# Shaping a minibinder for PerR

PerR is a transcriptional regulator, here from Actinomycetota, and the sequence used may be just one domain of it. The binding site centres on an exposed strand and a neighbouring helix near its C-terminus.

Target sequence: MADVKVKEKLISDFKNSCRSGGFKVTPQRTIIYEELISSEDHPNVELLYNRVKKRLPDISFDTVYRTLMTFNELNLASVVAGLSATKRYDFRTEKHYHFICVRCGAIHDILDVPFKFDTPVSIKEKYNPSNIRIIFEGICTKCRLK

Starting minibinder, 76 residues: SARLARILRMAQRMSKAERARILKEVLRAIGVNPDAIRPDDVEYEIEADDDGYLALEFSAKLNPDLSVRVIMEFYN

Predicted starting complex, target first:
């Protein structure tokens, strides 16, 4: 869980990013963002929706889904893994490496190694990919002890 | 699109040597020594959807306990 000062900074940045991007700051959208930054387990849309619904019982899945998509467009959330409905999100938007446990699916943030990556020239010239993701995979400590 | 169709054809014809080259180039760029990775050990998958998305996935073991996956993404 992010500490109180980190959350206050994230919420301030959220409000500024919304205003700059033409996305109105509302209590509903603020609550969705609060639940996102409290989610250290890299939730998918369904998991985040279930958490938000406890605070906003009348909210629709579509509203949470579209809001999260807008957060990603505004760089208030990043996609870590998955495609379409299986996308998993990270409130940390500074680039960093991730480790995924192949046994339990948990995503772990690797924050103590500097992220430095530009697409190699040979790859850019031949393929010109829109993006390159790098994910480390293995079995986490918890799963090893079982 | 014509761009995604071209990339998909290249991806479907990609040799094991080229798959390994791509993975190794990415690993070198992040400071990971790729010399132990052989072309036959690289797993390769192509993922596409109807919405103009294409992904080429490359993975290999770095050691007995750790693997890496590199995903090259293409949008329209």
């Amino acid at each position: 869980m992010a500490d109180v000062k980190v959350k206050e900074k994230l919420i301030s940045d959220f409000k500024n990013s919304c205003r700059s991007g033409g996305f109105k700051v509302t209590p509903q959208r603020t609550i969705i963002y609060e639940e996102l930054i409290s989610s250290e387990d890299h939730p998918n849309v369904e998991l985040l929706y279930n958490r938000v619904k406890k605070r906003l019982p009348d909210i629709s899945f579509d509203t949470v889904y579209r809001t999260l998509m807008t957060f990603n467009e505004l760089n208030l959330a990043s996609v870590v893994a998955g495609l379409s409905a299986t996308k998993r999100y990270d409130f940390r938007t500074e680039k960093h490496y991730h480790f995924i446990c192949v046994r339990c699916g948990a995503i772990h943030d690797i924050l103590d190694v500097p992220f430095k990556f530009d697409t190699p020239v040979s790859i850019k010239e031949k393929y010109n990919p829109s993006n390159i993701r790098i994910i480390f995979e293995g079995i986490c400590t918890k799963c090893r002890l079982k | 699109s014509a761009r995604l169709a071209r990339i998909l054809r290249m991806a479907q014809r990609m040799s094991k040597a080229e798959r390994a080259r791509i993975l190794k180039e990415v690993l070198r760029a992040i400071g990971v020594n790729p010399d132990a990775i052989r072309p036959d050990d690289v797993e390769y998958e192509i993922e596409a959807d109807d919405d103009g998305y294409l992904a080429l996935e490359f993975s290999a073991k770095l050691n007995p306990d750790l693997s890496v996956r590199v995903i090259m993404e293409f949008y329209n």

Every structure and binding outcome here is computed rather than measured. In each round, a script makes changes to the parent, the best design so far. Changes always refer to the binder, while residues numbered above 76 belong to the target.

## The paired strand and its flanks

Q: True or false: with E25D + L66E + I71S, the binder no longer binds as well as the parent.

A: False; it is predicted to bind about as well, and the parent stays. On the binder's second helix, Asp25 keeps touching Pro120 and adds a hydrogen bond to Ser122. On its third strand, Glu66 gives up leucine's packing against Phe99 and Phe136. Ser71 loses side-chain contact with Arg133 but keeps the backbone hydrogen bond. Gains and losses may offset each other.

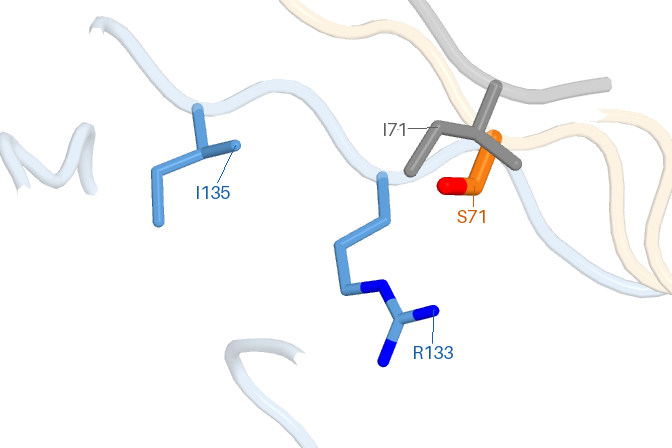
I71S near target Arg133 and Ile135, with the old side chain gray, the new one orange and target residues blue. Throughout, dashed lines are the polar contacts of just the one model drawn; only those that persist from model to model count as bonds in the text.

Q: Sort M14F + E73Q + F74M into one of three bins: stronger binder, weaker binder, or no change.

A: Stronger binder, by prediction, so this becomes the parent. Loop residue Phe14 and strand residue Met74 both meet Tyr127, as their predecessors did. Gln73 drops the salt bridge to Arg133 but keeps its backbone pairing. Binder Arg13 and Glu18 now lean on Tyr127 while Met10 leaves it, suggesting a better fit around that ring.

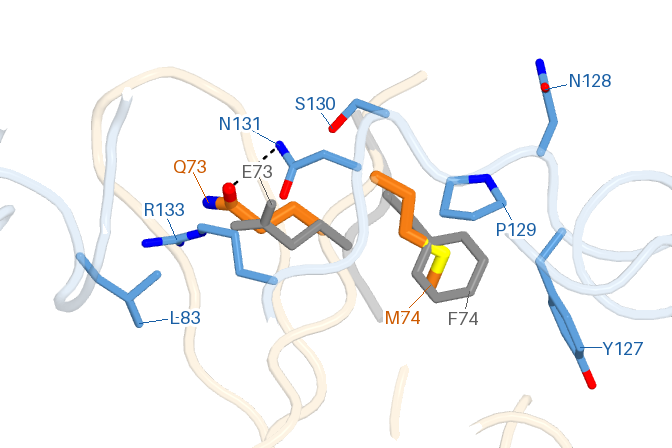
E73Q + F74M with target Tyr127, Pro129, Ser130, Asn131 and Arg133.

Q: Describe the binding consequence of D51L + S67H.

A: Decline, in the model. Loop residue Asp51 touches the target's Met69, whereas leucine finds no steady partner. His67 preserves the backbone bond to Glu137. The binder's Asp49 also loses its salt bridge to Lys87, so the acidic loop may be unsettled.

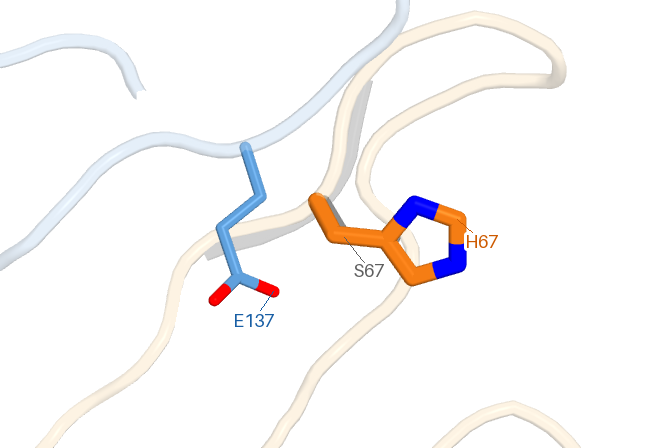
S67H beside target Glu137.

## The second helix and the acidic loops

Q: Does V26D + D65E favour binding or disfavour it?

A: It is predicted to disfavour it strongly. Helix residue 26 still meets Phe117, but now puts a charge against a hydrophobic surface, probably at a steep cost in shed water. Loop residue Glu65 keeps the salt bridge to Arg144 but loses aspartate's close packing there.

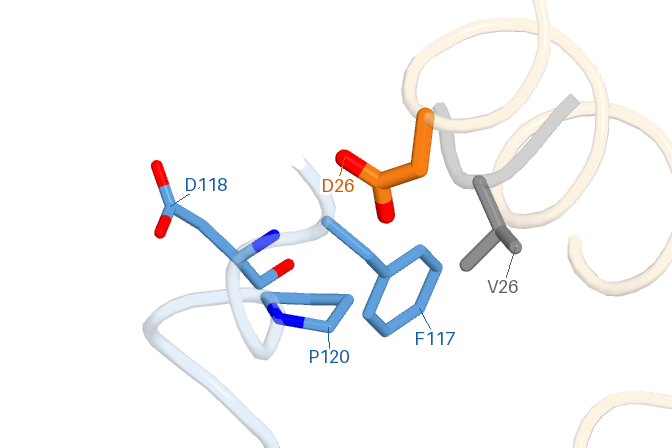
V26D near target Phe117, Asp118 and Pro120, with the old binder laid onto the new pose.

Q: Is binding worse or better with I22F + E25R + D65N?

A: Worse, as computed. Helix residue Ile22 spans Ile123 and Tyr127, while phenylalanine holds only Ile123. Arg25 keeps glutamate's contacts, but neutral Asn65 forfeits the Arg144 salt bridge. Binder Glu18 also loses its bonds to Lys126 and Tyr127.

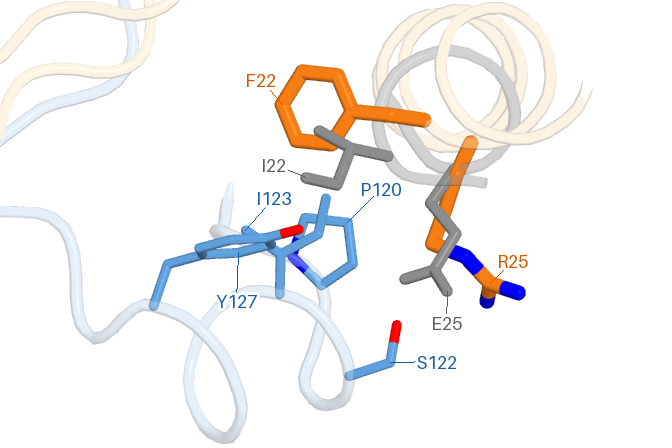
E25R + I22F with target Pro120, Ser122, Ile123 and Tyr127.

Q: Would E18W + V26I hurt how this binder sticks?

A: Yes, it's predicted to hurt. On the second helix, Trp18 rests against Lys126 but replaces neither glutamate's salt bridge to it nor the hydrogen bond to Tyr127. Ile26 trades Phe117 for Ile123 and Ile132. The added bulk seems a poor exchange for those polar bonds.

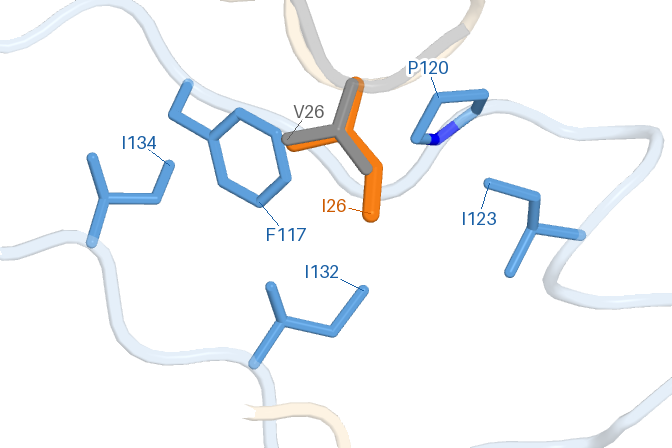
V26I among target Phe117, Pro120, Ile123, Ile132 and Ile134.

Q: True or false: with D50H + D65L + V70T, the binder falls behind the parent.

A: True, it is expected to bind less well. Loop residue Asp50 hydrogen-bonds to the target's Tyr65 and Ser84, whereas histidine merely rests on Ala85. Leu65 touches Arg144 but cannot pair with its charge. Strand residue Thr70 gains contact with Ile134, apparently too little to compensate.

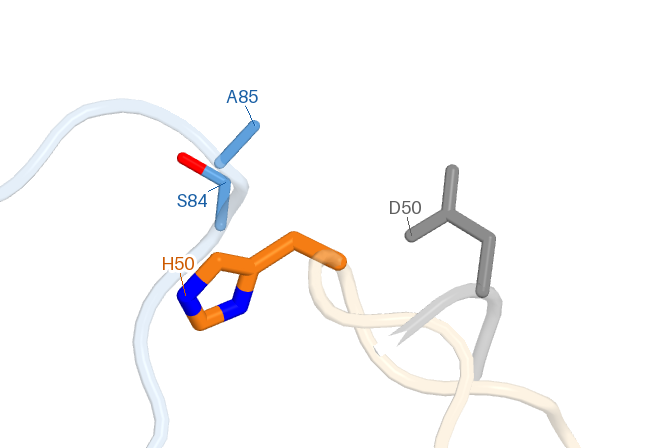
D50H near target Ser84 and Ala85, with the old binder laid onto the new pose.

## Along the strand and its hydrophobic border

Q: Where does D51N + Q73E belong: stronger binder, weaker binder, or no change?

A: Weaker binder, by prediction. Glu73 restores the strand's salt bridge to Arg133, but Asn51 lets go of the target's Met69. Its loop neighbours Asp49 and Asp50 lose bonds to Lys87 and Ser84, which may outweigh the recovered charge pair.

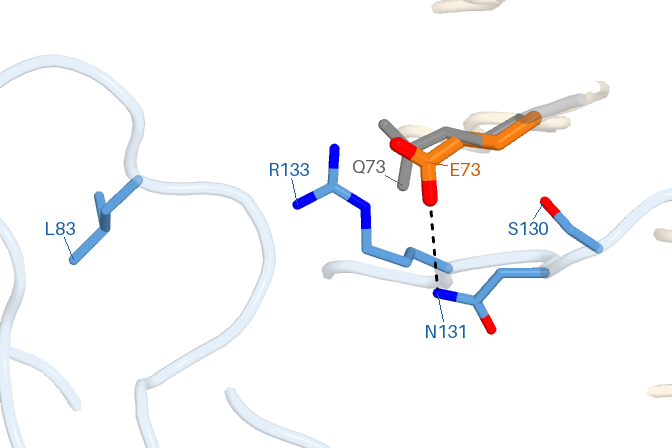
Q73E with target Ser130, Asn131 and Arg133.

Q: What does A29R + L66F + S67D do to binding?

A: Decline, and the predicted drop is large. Helix residue Arg29 keeps Phe117, reaches Pro120 and adds a salt bridge to Asp118. On the strand, Phe66 keeps Phe99 but loses Phe136, and Asp67 stays paired with Glu137. Two acids side by side could repel, but the contacts alone don't explain so steep a fall.

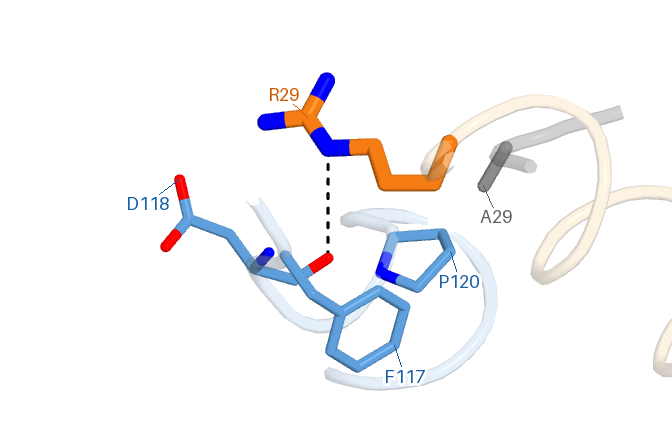
A29R with target Phe117, Asp118 and Pro120.

Q: Does F14M + M74F favour binding or disfavour it?

A: Disfavours it, the model says. Both starting residues return and still touch Tyr127, but binder Arg13 and Glu18 stop packing against that ring. Because Gln73 remains, this comparison supports Phe14 and Met74 as a pair, without separating their contributions.

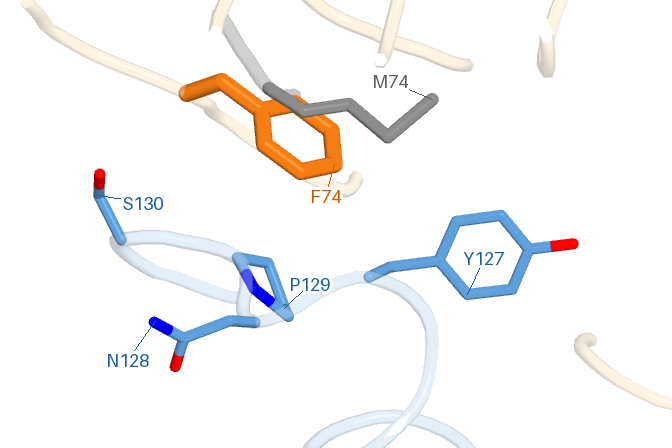
M74F with target Tyr127, Asn128, Pro129 and Ser130.

Q: Is binding worse or better with V26M + E47I + E57S?

A: Worse, by prediction. Met26 reaches beyond Phe117 to Pro120, Ile123 and Ile132. On the first two strands, however, Ile47 only grazes Leu83, where glutamate packed, and Ser57 loses a faint contact with it. Binder Asp49 and Asp50 shed bonds too, so broader helix packing may not repay the losses on this flank.

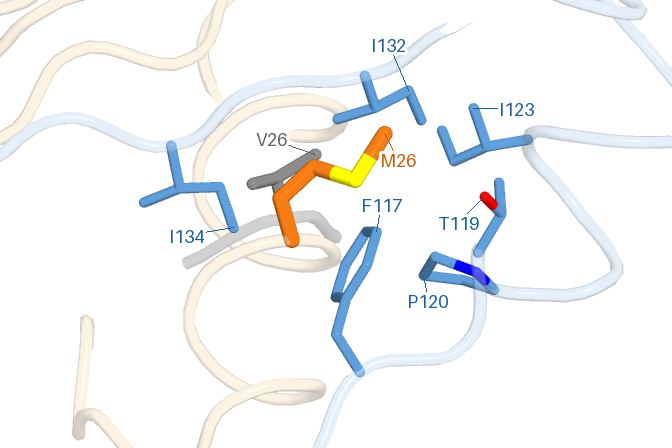
V26M among target Phe117, Pro120, Ile123, Ile132 and Ile134.

## Around the target's helix

Q: Would E18R + E47K hurt how this binder sticks?

A: Yes, it is expected to. Arg18 replaces the salt bridge to Lys126 with a meeting of positive charges and loses the hydrogen bond to Tyr127. Lys47 leaves Leu83. Both positions lie near target lysines, which plausibly suits acids better.

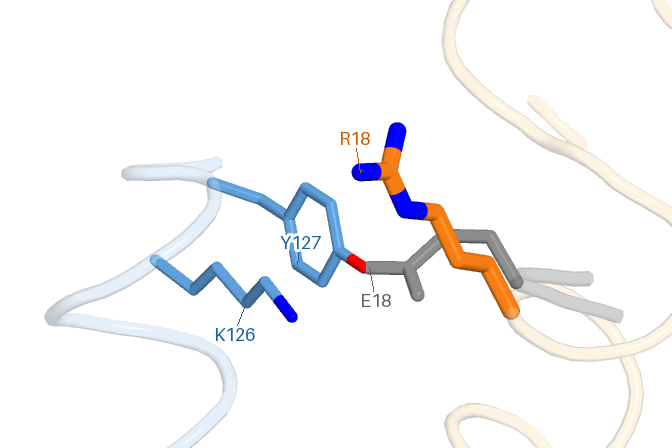
E18R beside target Lys126 and Tyr127.

Q: True or false: with E25R + M74N, the binder no longer matches the parent.

A: True, predicted binding is weaker. Arg25 keeps Pro120 but this time loses Ile123 and the Ser122 hydrogen bond. Small, polar Asn74 only brushes Tyr127 and Pro129, rings that methionine can cover with its longer hydrophobic chain.

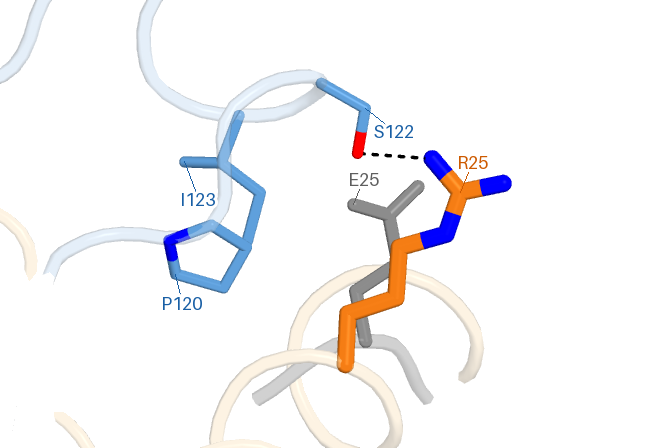
E25R with target Pro120, Ser122 and Ile123.

Q: Sort R13S + M72F: stronger binder, weaker binder, or no change?

A: Stronger binder, as modelled, and it becomes the parent. Strand residue Phe72 keeps Pro129 and Ile132 while exchanging Tyr127 for Ile123. On the first helix, Ser13 gives up arginine's contacts with Lys126 and Tyr127, and binder Met10 returns to Tyr127. The new ring may fill the groove better, and removing a positive charge near Lys126 may help, but neither change is tested alone.

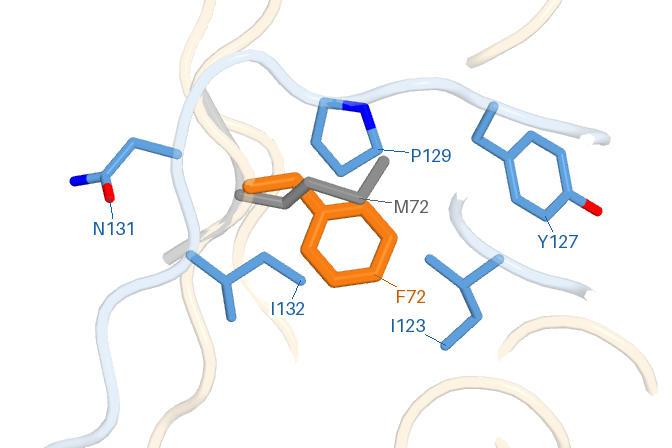
M72F among target Ile123, Tyr127, Pro129 and Ile132.

Q: Give a verdict on the effect of F14M + F72L + Q73E on binding.

A: Decline, by prediction. Met14 still meets Tyr127, Leu72 trades Pro129 for Tyr127, and Glu73 regains the Arg133 salt bridge. Farther off, binder Asp49 loses Leu83, Ser84 and Lys87. Again, that salt bridge does not secure a gain, and the two lost aromatic rings may matter more.

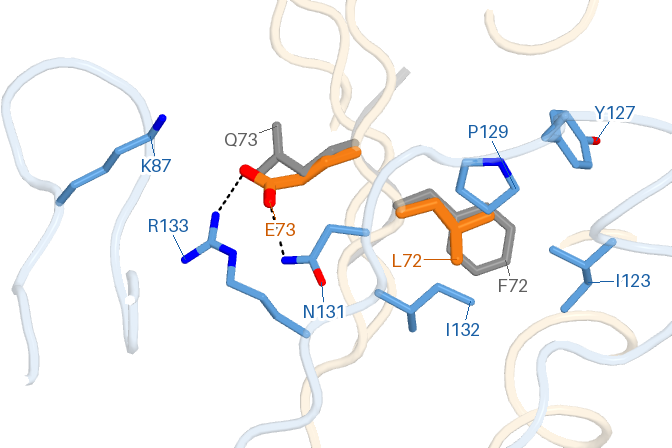
Q73E + F72L with target Ile123, Tyr127, Pro129, Ile132 and Arg133.

## The loops on either side

Q: Does D51N + D65E favour binding or disfavour it?

A: It is predicted to disfavour it. Asn51, like the aspartate before it, only skims the target, but nearby Asp49 loses Leu83 and Ser84. Glu65 again keeps the Arg144 salt bridge without the packing, suggesting that length matters as well as charge.

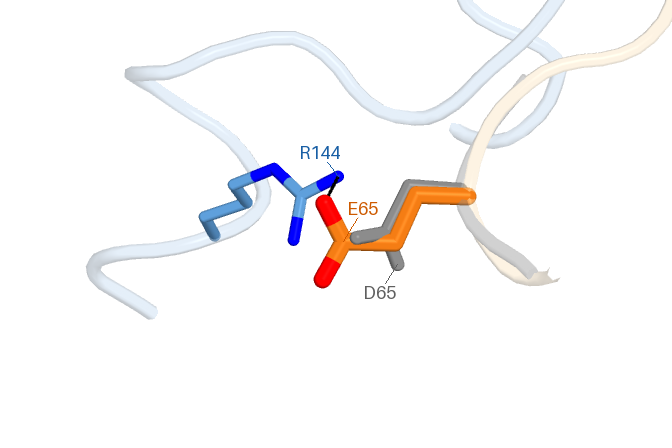
D65E beside target Arg144.

## What PerR wants from a binder

The best design comes from round 14 and carries R13S + M14F + M72F + E73Q + F74M. It is predicted to bind better than the start, with a confidently modelled interface.

Final sequence: SARLARILRMAQSFSKAERARILKEVLRAIGVNPDAIRPDDVEYEIEADDDGYLALEFSAKLNPDLSVRVIFQMYN

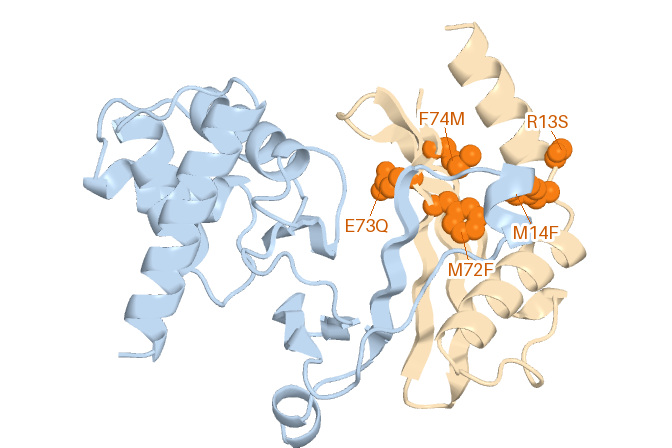
The final complex, with the target pale blue, the binder pale orange and side chains that differ from the start as orange spheres.

The predictions favour a binder strand that pairs, through positions 67, 69, 71 and 73, with the target's Ser130 to Glu137. Beside it, they favour hydrophobic side chains: Phe72 against Ile123, Pro129 and Ile132, and Phe14 with Met74 around Tyr127. Binder Ile22 also meets Tyr127, while compact Val26, Ala29 and Ile30 cover Phe117.

Acids suit the edges, with binder Glu18 facing Lys126, Asp49 and Asp50 near Ser84 and Lys87, and Asp65 against Arg144. Every variant replacing binder Glu47 or Asp51 is also predicted to be weaker.

Since changes come in groups, the cautions are inferences. The predictions argue against a charge at binder position 26, a positive residue at 18, a small polar one at 74, and giving up established contacts for extra bulk or a new salt bridge.